Substitutions in a minibinder against a DUF2147 domain-containing protein

The target is a DUF2147 domain-containing protein from Hyphomicrobiales, possibly a single domain of the full protein.

Target sequence: MIRRVFGAALAAGLMTASMAAAASPDGKWLTESGKTQVQIAPCGSNYCGTIVWQKTPSNDVKNPDAAKRSRPLVGTEMLSDLSADGDNAWKGKLYNFENGKTYTGKMELTDANTLKLSGCIMGGVICKSQTWRRTK

Starting minibinder, 77 residues: EDFERAVLEKLREAFDRVRRARGLSEGARIESPGFREALREILKSFSPEERRVAFRYLSGVDESLLDDPELRRVVEQ

Modelled complex:
Amino acid sequence: MIRRVFGAALAAGLMTASMAAAASPDGKWLTESGKTQVQIAPCGSNYCGTIVWQKTPSNDVKNPDAAKRSRPLVGTEMLSDLSADGDNAWKGKLYNFENGKTYTGKMELTDANTLKLSGCIMGGVICKSQTWRRTK
Amino acid sequence: EDFERAVLEKLREAFDRVRRARGLSEGARIESPGFREALREILKSFSPEERRVAFRYLSGVDESLLDDPELRRVVEQ
Repeated sequence: MIRRVFGAALAAGLMTASMAAAASPDGKWLTESGKTQVQIAPCGSNYCGTIVWQKTPSNDVKNPDAAKRSRPLVGTEMLSDLSADGDNAWKGKLYNFENGKTYTGKMELTDANTLKLSGCIMGGVICKSQTWRRTK
Repeated sequence: EDFERAVLEKLREAFDRVRRARGLSEGARIESPGFREALREILKSFSPEERRVAFRYLSGVDESLLDDPELRRVVEQ
């Protein structure tokens, strides 16, 4: 168990409840719109994220590869190759199934249950961000 | 394809100049209040064809740009 105990029992404490000592992006996350859940897990030395639930199931109809357009979005990798980029931050690729484009993805844990996701274009000059919430 | 790439590079350079002029290390956030204002001013220096290409590309990043009447007016001039 990684410990991050602050404040409570300086001495001897059994502190308990204390705090998340370190947070990981591993787990299941609900997108800002509430319409998609993504499972983030290790993939090699990086993290990757796969769509595991949609409020309204649909196919990958905007994919640039026509052969993939009839495949369900559930099971599709949305985040790939997320490697460490500072404390509680990662950088990799973000696939946007709504337009079929892949962006530079940036991901930061702002607390143990809150993830800031950004998709960036033009080498990071223009970005769009969302907040995802951990579900379990 | 070559035209689209040139337009996107011109757009990138314009936003990068705005970022440097403001002393910011982060890229412009498309959801920020000042982004739309900067984009309208930048597009005024573009040709009509360039504006349509830039607008179509950015709308693919954030579709809410399609619903901005001031931005549409600049693009359609």

The site lies mostly on the target's strands, with a few loop residues. It includes the nonpolar I121, M122, V125, I126 and C127, the aromatic Y103, the polar N99 and S129, and the lysines K101, K116 and K128. All structures and binding effects here are computed, not measured. Each trial starts from the parent sequence, meaning the best design so far.

Trial 1. If R12V, F35K and Y57L were made together, binding would probably be compromised. In the parent, R12 in helix 1 lies against target M122 and V125, F35 in helix 2 against target I126, and Y57 in helix 3 against target I121 and M122. The variant cannot be placed reliably on the target, so its contacts are unknown. Disturbing this much nonpolar packing is a plausible cause, but no single substitution can be blamed. The parent is kept.

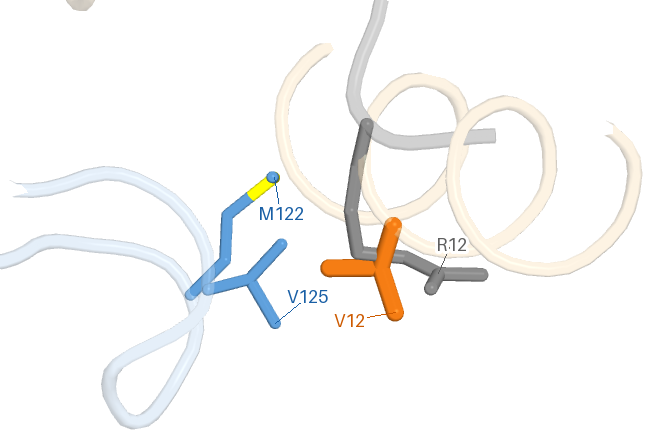
R12V beside target M122 and V125, with the old side chain in gray, the new one in orange and target residues in blue. Dashes in these pictures mark polar contacts in a single prediction; a bond that most other predictions lack is treated as absent in the text.

Trial 2. As a variant of the parent sequence, V61F is predicted to be a much stronger binder. V61, in helix 3, touches target Y103 and I121. Phenylalanine keeps both and also reaches target G119, I126, C127 and K128, although binder D62 stops packing against K128. The ring appears to fill a space over the strands that valine is too small to occupy. V61F is carried forward.

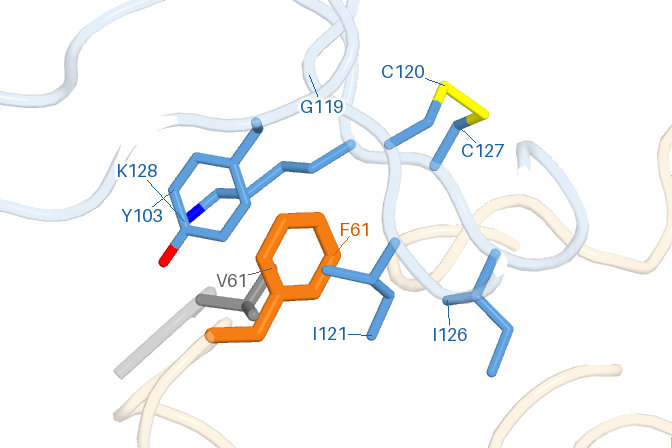
V61F among target Y103, G119, I121, I126, C127 and K128.

Trial 3. The R29I variant is expected to bind far less tightly than the parent sequence. Loop residue R29 sits near the like charge of target K116, and isoleucine trades this for contact with target C127. However, binder A28 and I30 both lose their backbone hydrogen bonds to C127, and I30 leaves target I126. New contacts from binder R19, E31 and L58 to target V125, K116 and I126, respectively, do not compensate. The β-branched side chain may pull the loop out of its pairing with the strand. R29 stays.

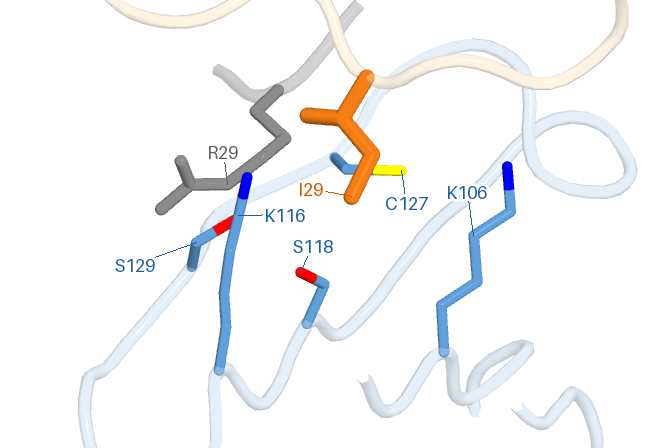
R29I near target K116, C127 and S129, with the old binder laid onto the new pose.

Trial 4. Against the parent sequence, G60D likely ties on predicted binding. G60, in helix 3, makes a backbone hydrogen bond to target N99, whereas aspartate forms a salt bridge with target K101. One polar interaction seems to replace another of similar worth, and the parent is unchanged.

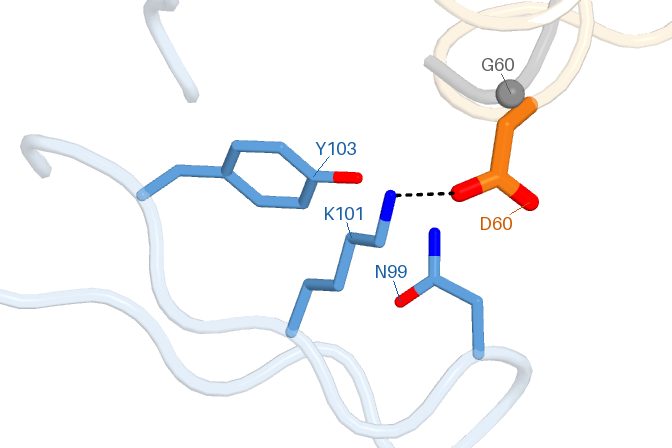
G60D with target N99, K101 and Y103.

Trial 5. If Y57Q were made, modelled binding would probably suffer. The tyrosine in helix 3 rests on target I121 and M122, while glutamine finds no lasting contact. A flexible amide is presumably a poor replacement for a broad ring over these nonpolar side chains. Y57 stays.

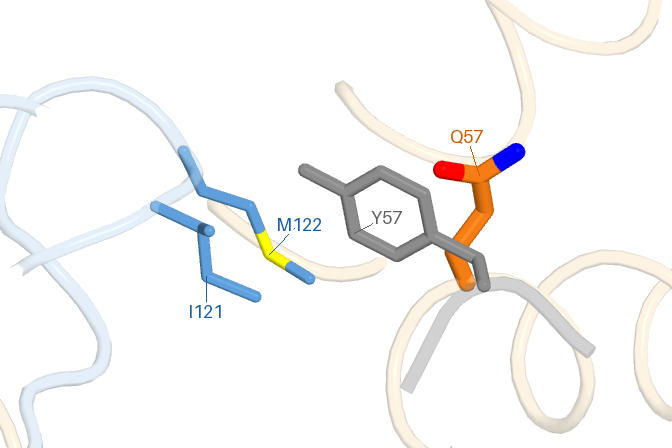
Y57Q beside target I121 and M122.

Trial 6. As a variant of the parent sequence, L11K is computed to be a weaker binder. L11, in helix 1, packs against target M122, which lysine only grazes. Binder Y57 also loses M122, although binder L8 gains it and binder E1 forms a salt bridge with target K101. A charge here probably disrupts the nonpolar cover around the methionine. The substitution is dropped.

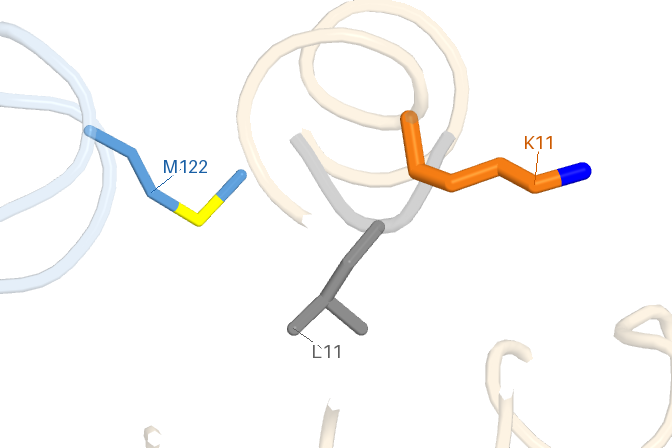
L11K next to target M122.

Trial 7. The A28L variant should, by prediction, bind more tightly than the parent sequence. In the parent, the backbone of this loop residue hydrogen-bonds to target C127. With leucine it also bonds to target V125, as it did in the starting design. Binder D16 now packs against V125, and binder E31 against target K128. Since position 28 binds through its backbone, leucine may help indirectly by settling the loop. A28L is carried forward.

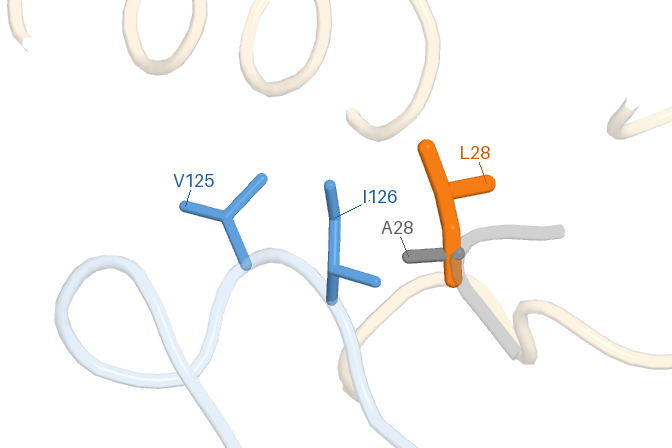
A28L alongside target V125 and I126.

Trial 8. Against the parent sequence, I30R likely loses heavily on predicted binding. Loop residue I30 packs against target I126 and K128 and makes a backbone hydrogen bond to target C127. Arginine keeps the bond and the K128 contact, but gives up I126 and brings a positive charge close to that lysine. Lost nonpolar packing and repulsion probably both contribute. I30 stays.

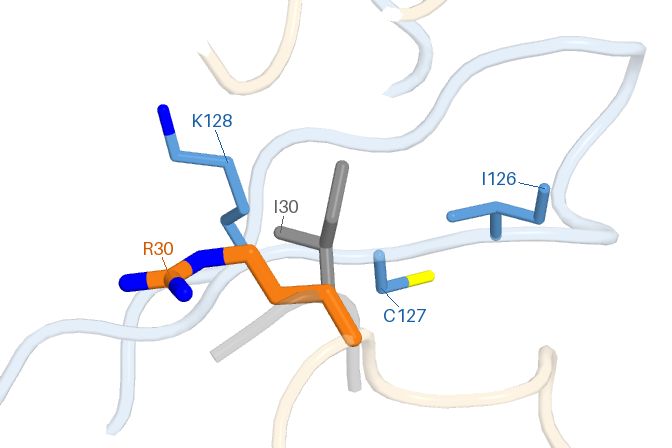
I30R with target I126, C127 and K128.

Trial 9. If E31L were made, computed binding would probably be about the same. Leucine preserves this loop position's packing against target K128 but loses glutamate's hydrogen bond to the backbone of target S129. Meanwhile, binder F61 gains a backbone hydrogen bond to K128. Either the changes offset each other or the S129 bond is worth little. The parent is kept.

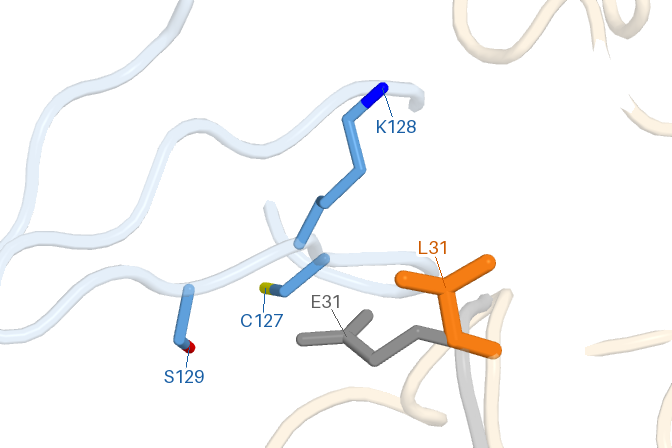
E31L near target C127, K128 and S129.

Trial 10. As a variant of the parent sequence, which now carries L28, Y57Q is again predicted to be a weaker binder. Glutamine loses the tyrosine's contacts with target I121 and M122, and binder E31 also comes away from target K128. The altered loop apparently does not make the ring dispensable, and Y57 stays.

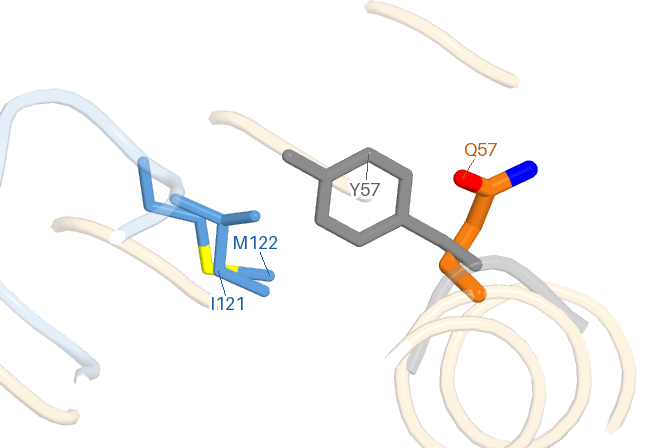
Y57Q with target I121 and M122.

Trial 11. The L11V, D16N, E26D variant is expected to bind about as well as the parent sequence. In helix 1, V11 still contacts target M122 and N16 still contacts target V125. Loop residue E26 only brushes target K116, and D26 has no stable partner. The preserved packing suggests that position 11 accepts a smaller nonpolar residue and that position 16 needs no charge. None of these is carried forward.

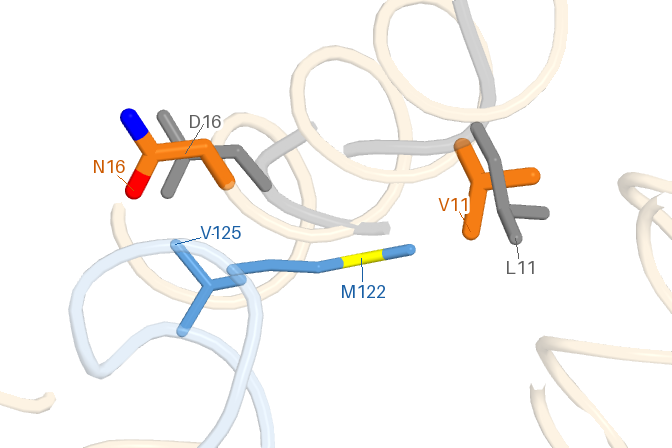
L11V and D16N beside target M122 and V125.

Trial 12. Against the parent sequence, Y57A likely loses on modelled binding. Alanine holds neither target I121 nor M122, and binder E31 again leaves target K128. A small nonpolar residue thus fares like a polar one, which points to loss of the large ring as the shared cause. The parent is kept.

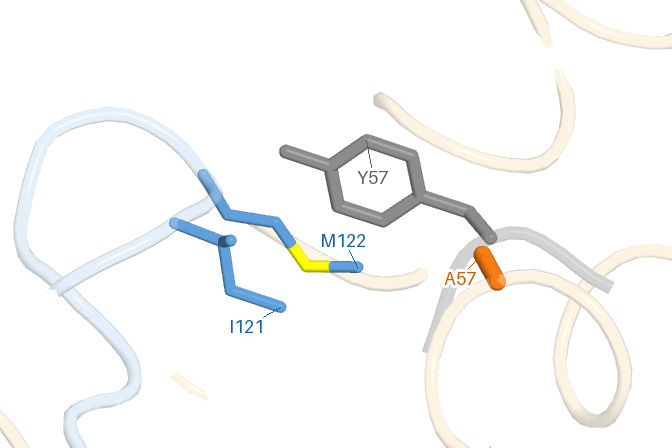
Y57A next to target I121 and M122.

Trial 13. If L28F, Y57V and F61V were made together, predicted binding would probably be severely compromised. F28 retains the loop's backbone bonds to target V125 and C127. In helix 3, V57 loses target M122 and hardly reaches I121, while V61 falls back to target Y103 and I121 alone. Binder I30, L58 and G60 gain contacts, and binder D16 leaves V125. Removing both helix 3 rings is the likeliest cause given earlier trials, though the effects are not separated. The set is dropped.

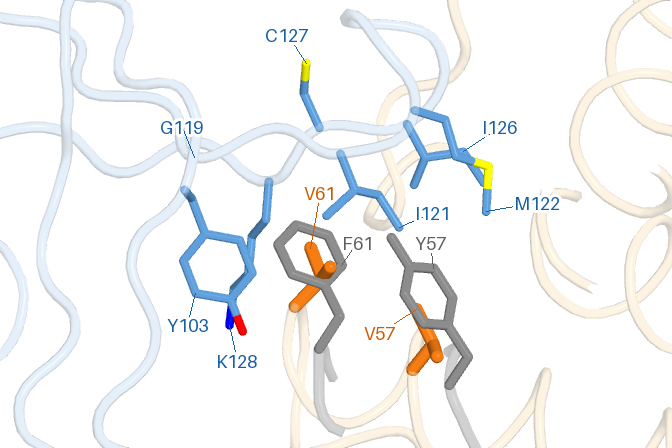
F61V and Y57V among target Y103, I121, M122, I126 and K128.

Trial 14. As a variant of the parent sequence, E1S with R29F and E31Q is predicted to be a stronger binder. Position 1 has no lasting target contact in either form. R29 only skims target C127, whereas F29 lies across target K116, C127, K128 and S129. Q31 keeps the K128 contact and the bond to the S129 backbone, and adds packing against S129. The ring may suit the hydrocarbon stems of the lysines, but its share of the gain is not isolated. All three substitutions are carried forward.

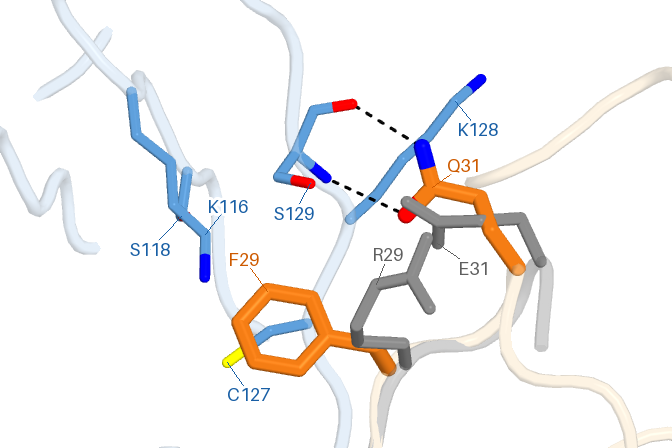
R29F and E31Q with target K116, C127, K128 and S129.

Trial 15. The S25A, F29N, F61H variant is expected to bind far less tightly than the parent sequence. Loop position 25 stays clear of the target, and N29 keeps only faint contact with target C127 and K128. H61 touches target K101, Y103 and I121 and hydrogen-bonds to Y103, but loses target G119 and I126 through K128. Binder G60 and D62 also lose contacts. Polar replacements for both phenylalanines plausibly explain the drop, in unknown proportions. The parent is kept.

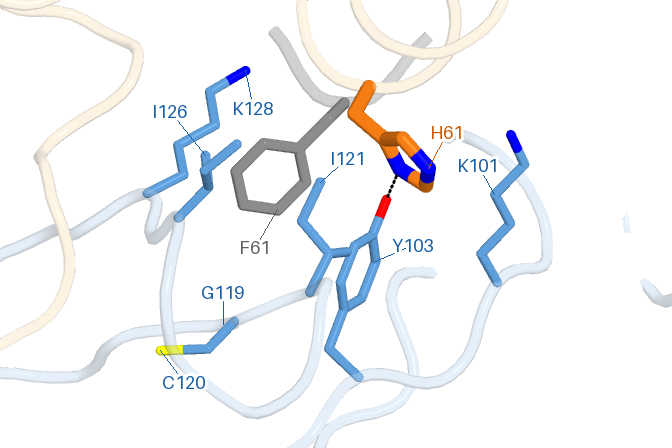
F61H among target K101, Y103, G119, I121, I126 and K128.

Trial 16. Against the parent sequence, E26D with F29S and L58M likely ties on predicted binding. Position 26 remains unengaged, and S29 gives up the ring's broad packing for a marginal touch on target C127. In helix 3, M58 settles against target I121 and I126, which leucine scarcely reached. Binder L8 and R12 lose target M122 and V125, respectively. Methionine may compensate for the missing ring, or F29 may matter less than its contacts suggest. The parent is unchanged.

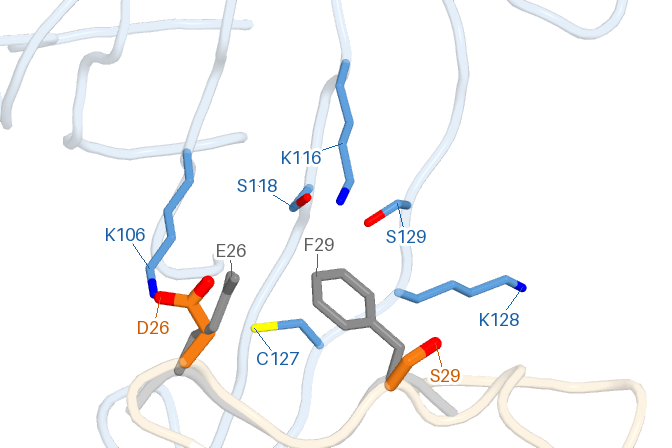
F29S and E26D near target K116, C127, K128 and S129.

Trial 17. If G27P, G60D and E63P were made together, modelled binding would probably be improved. Loop residue G27 only grazes target G124, V125 and C127, while proline packs against C127. D60 forms a salt bridge with target K101, this time keeping the backbone bond to target N99 and packing against both. Position 63, in helix 4, goes from no stable contact to brushing target K128. Binder L8 loses target M122, and binder F61 loses target I126. Since G60D alone tied in an earlier parent, the gain may depend on the prolines stiffening the backbone or on the changed background. All three are kept.

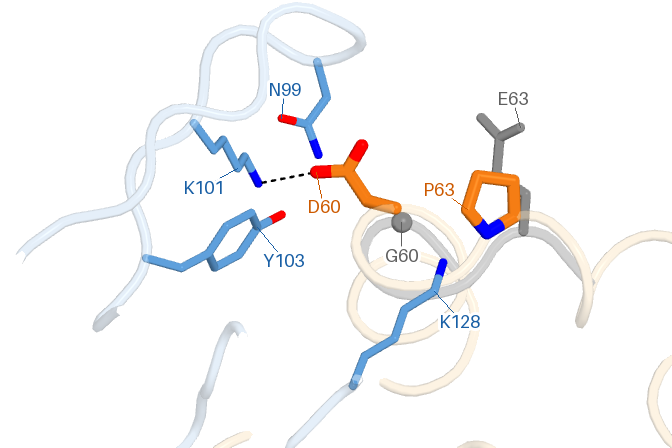
G60D and E63P with target N99, K101, Y103 and K128.

The best design is the trial 17 variant, which carries E1S, G27P, A28L, R29F, E31Q, G60D, V61F and E63P. It is predicted to bind far better than the starting design, and its interface is modelled with confidence.

Final sequence: SDFERAVLEKLREAFDRVRRARGLSEPLFIQSPGFREALREILKSFSPEERRVAFRYLSDFDPSLLDDPELRRVVEQ

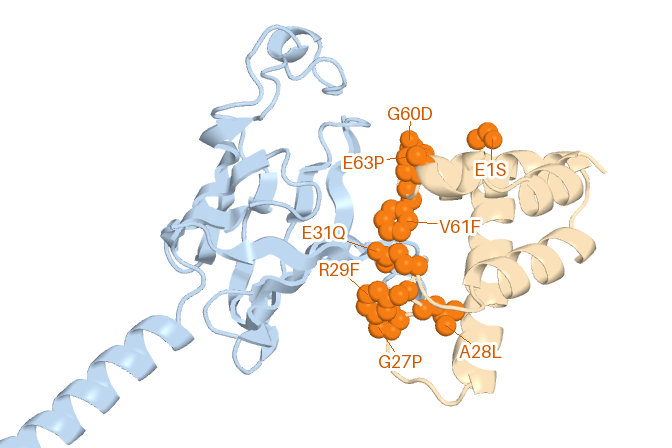
The whole final complex, with the target in pale blue, the binder in pale orange and side chains that differ from the start as orange spheres.

Against this target, the predictions favor aromatic packing from helix 3 together with a loop that pairs its backbone with target V125 and C127. Binder position 61 does best with phenylalanine, spanning target Y103, I121 and the strand around C127. Position 57 does best with tyrosine over target I121 and M122. Variants with smaller or more polar residues at either position are all predicted to bind more weakly. Position 11 favors a nonpolar side chain against target M122, while binder F15 and F35 cover target I126.

In the binder's loop, the predictions favor leucine over alanine at 28 and a nonpolar isoleucine at 30, while position 31 is tolerant. P27, F29, D60 and P63 belong to the best design, but they accompany gains only in combination with other substitutions. The changes to avoid are positive charge at 11 or 30, isoleucine at 29, and loss of the rings at 57 and 61.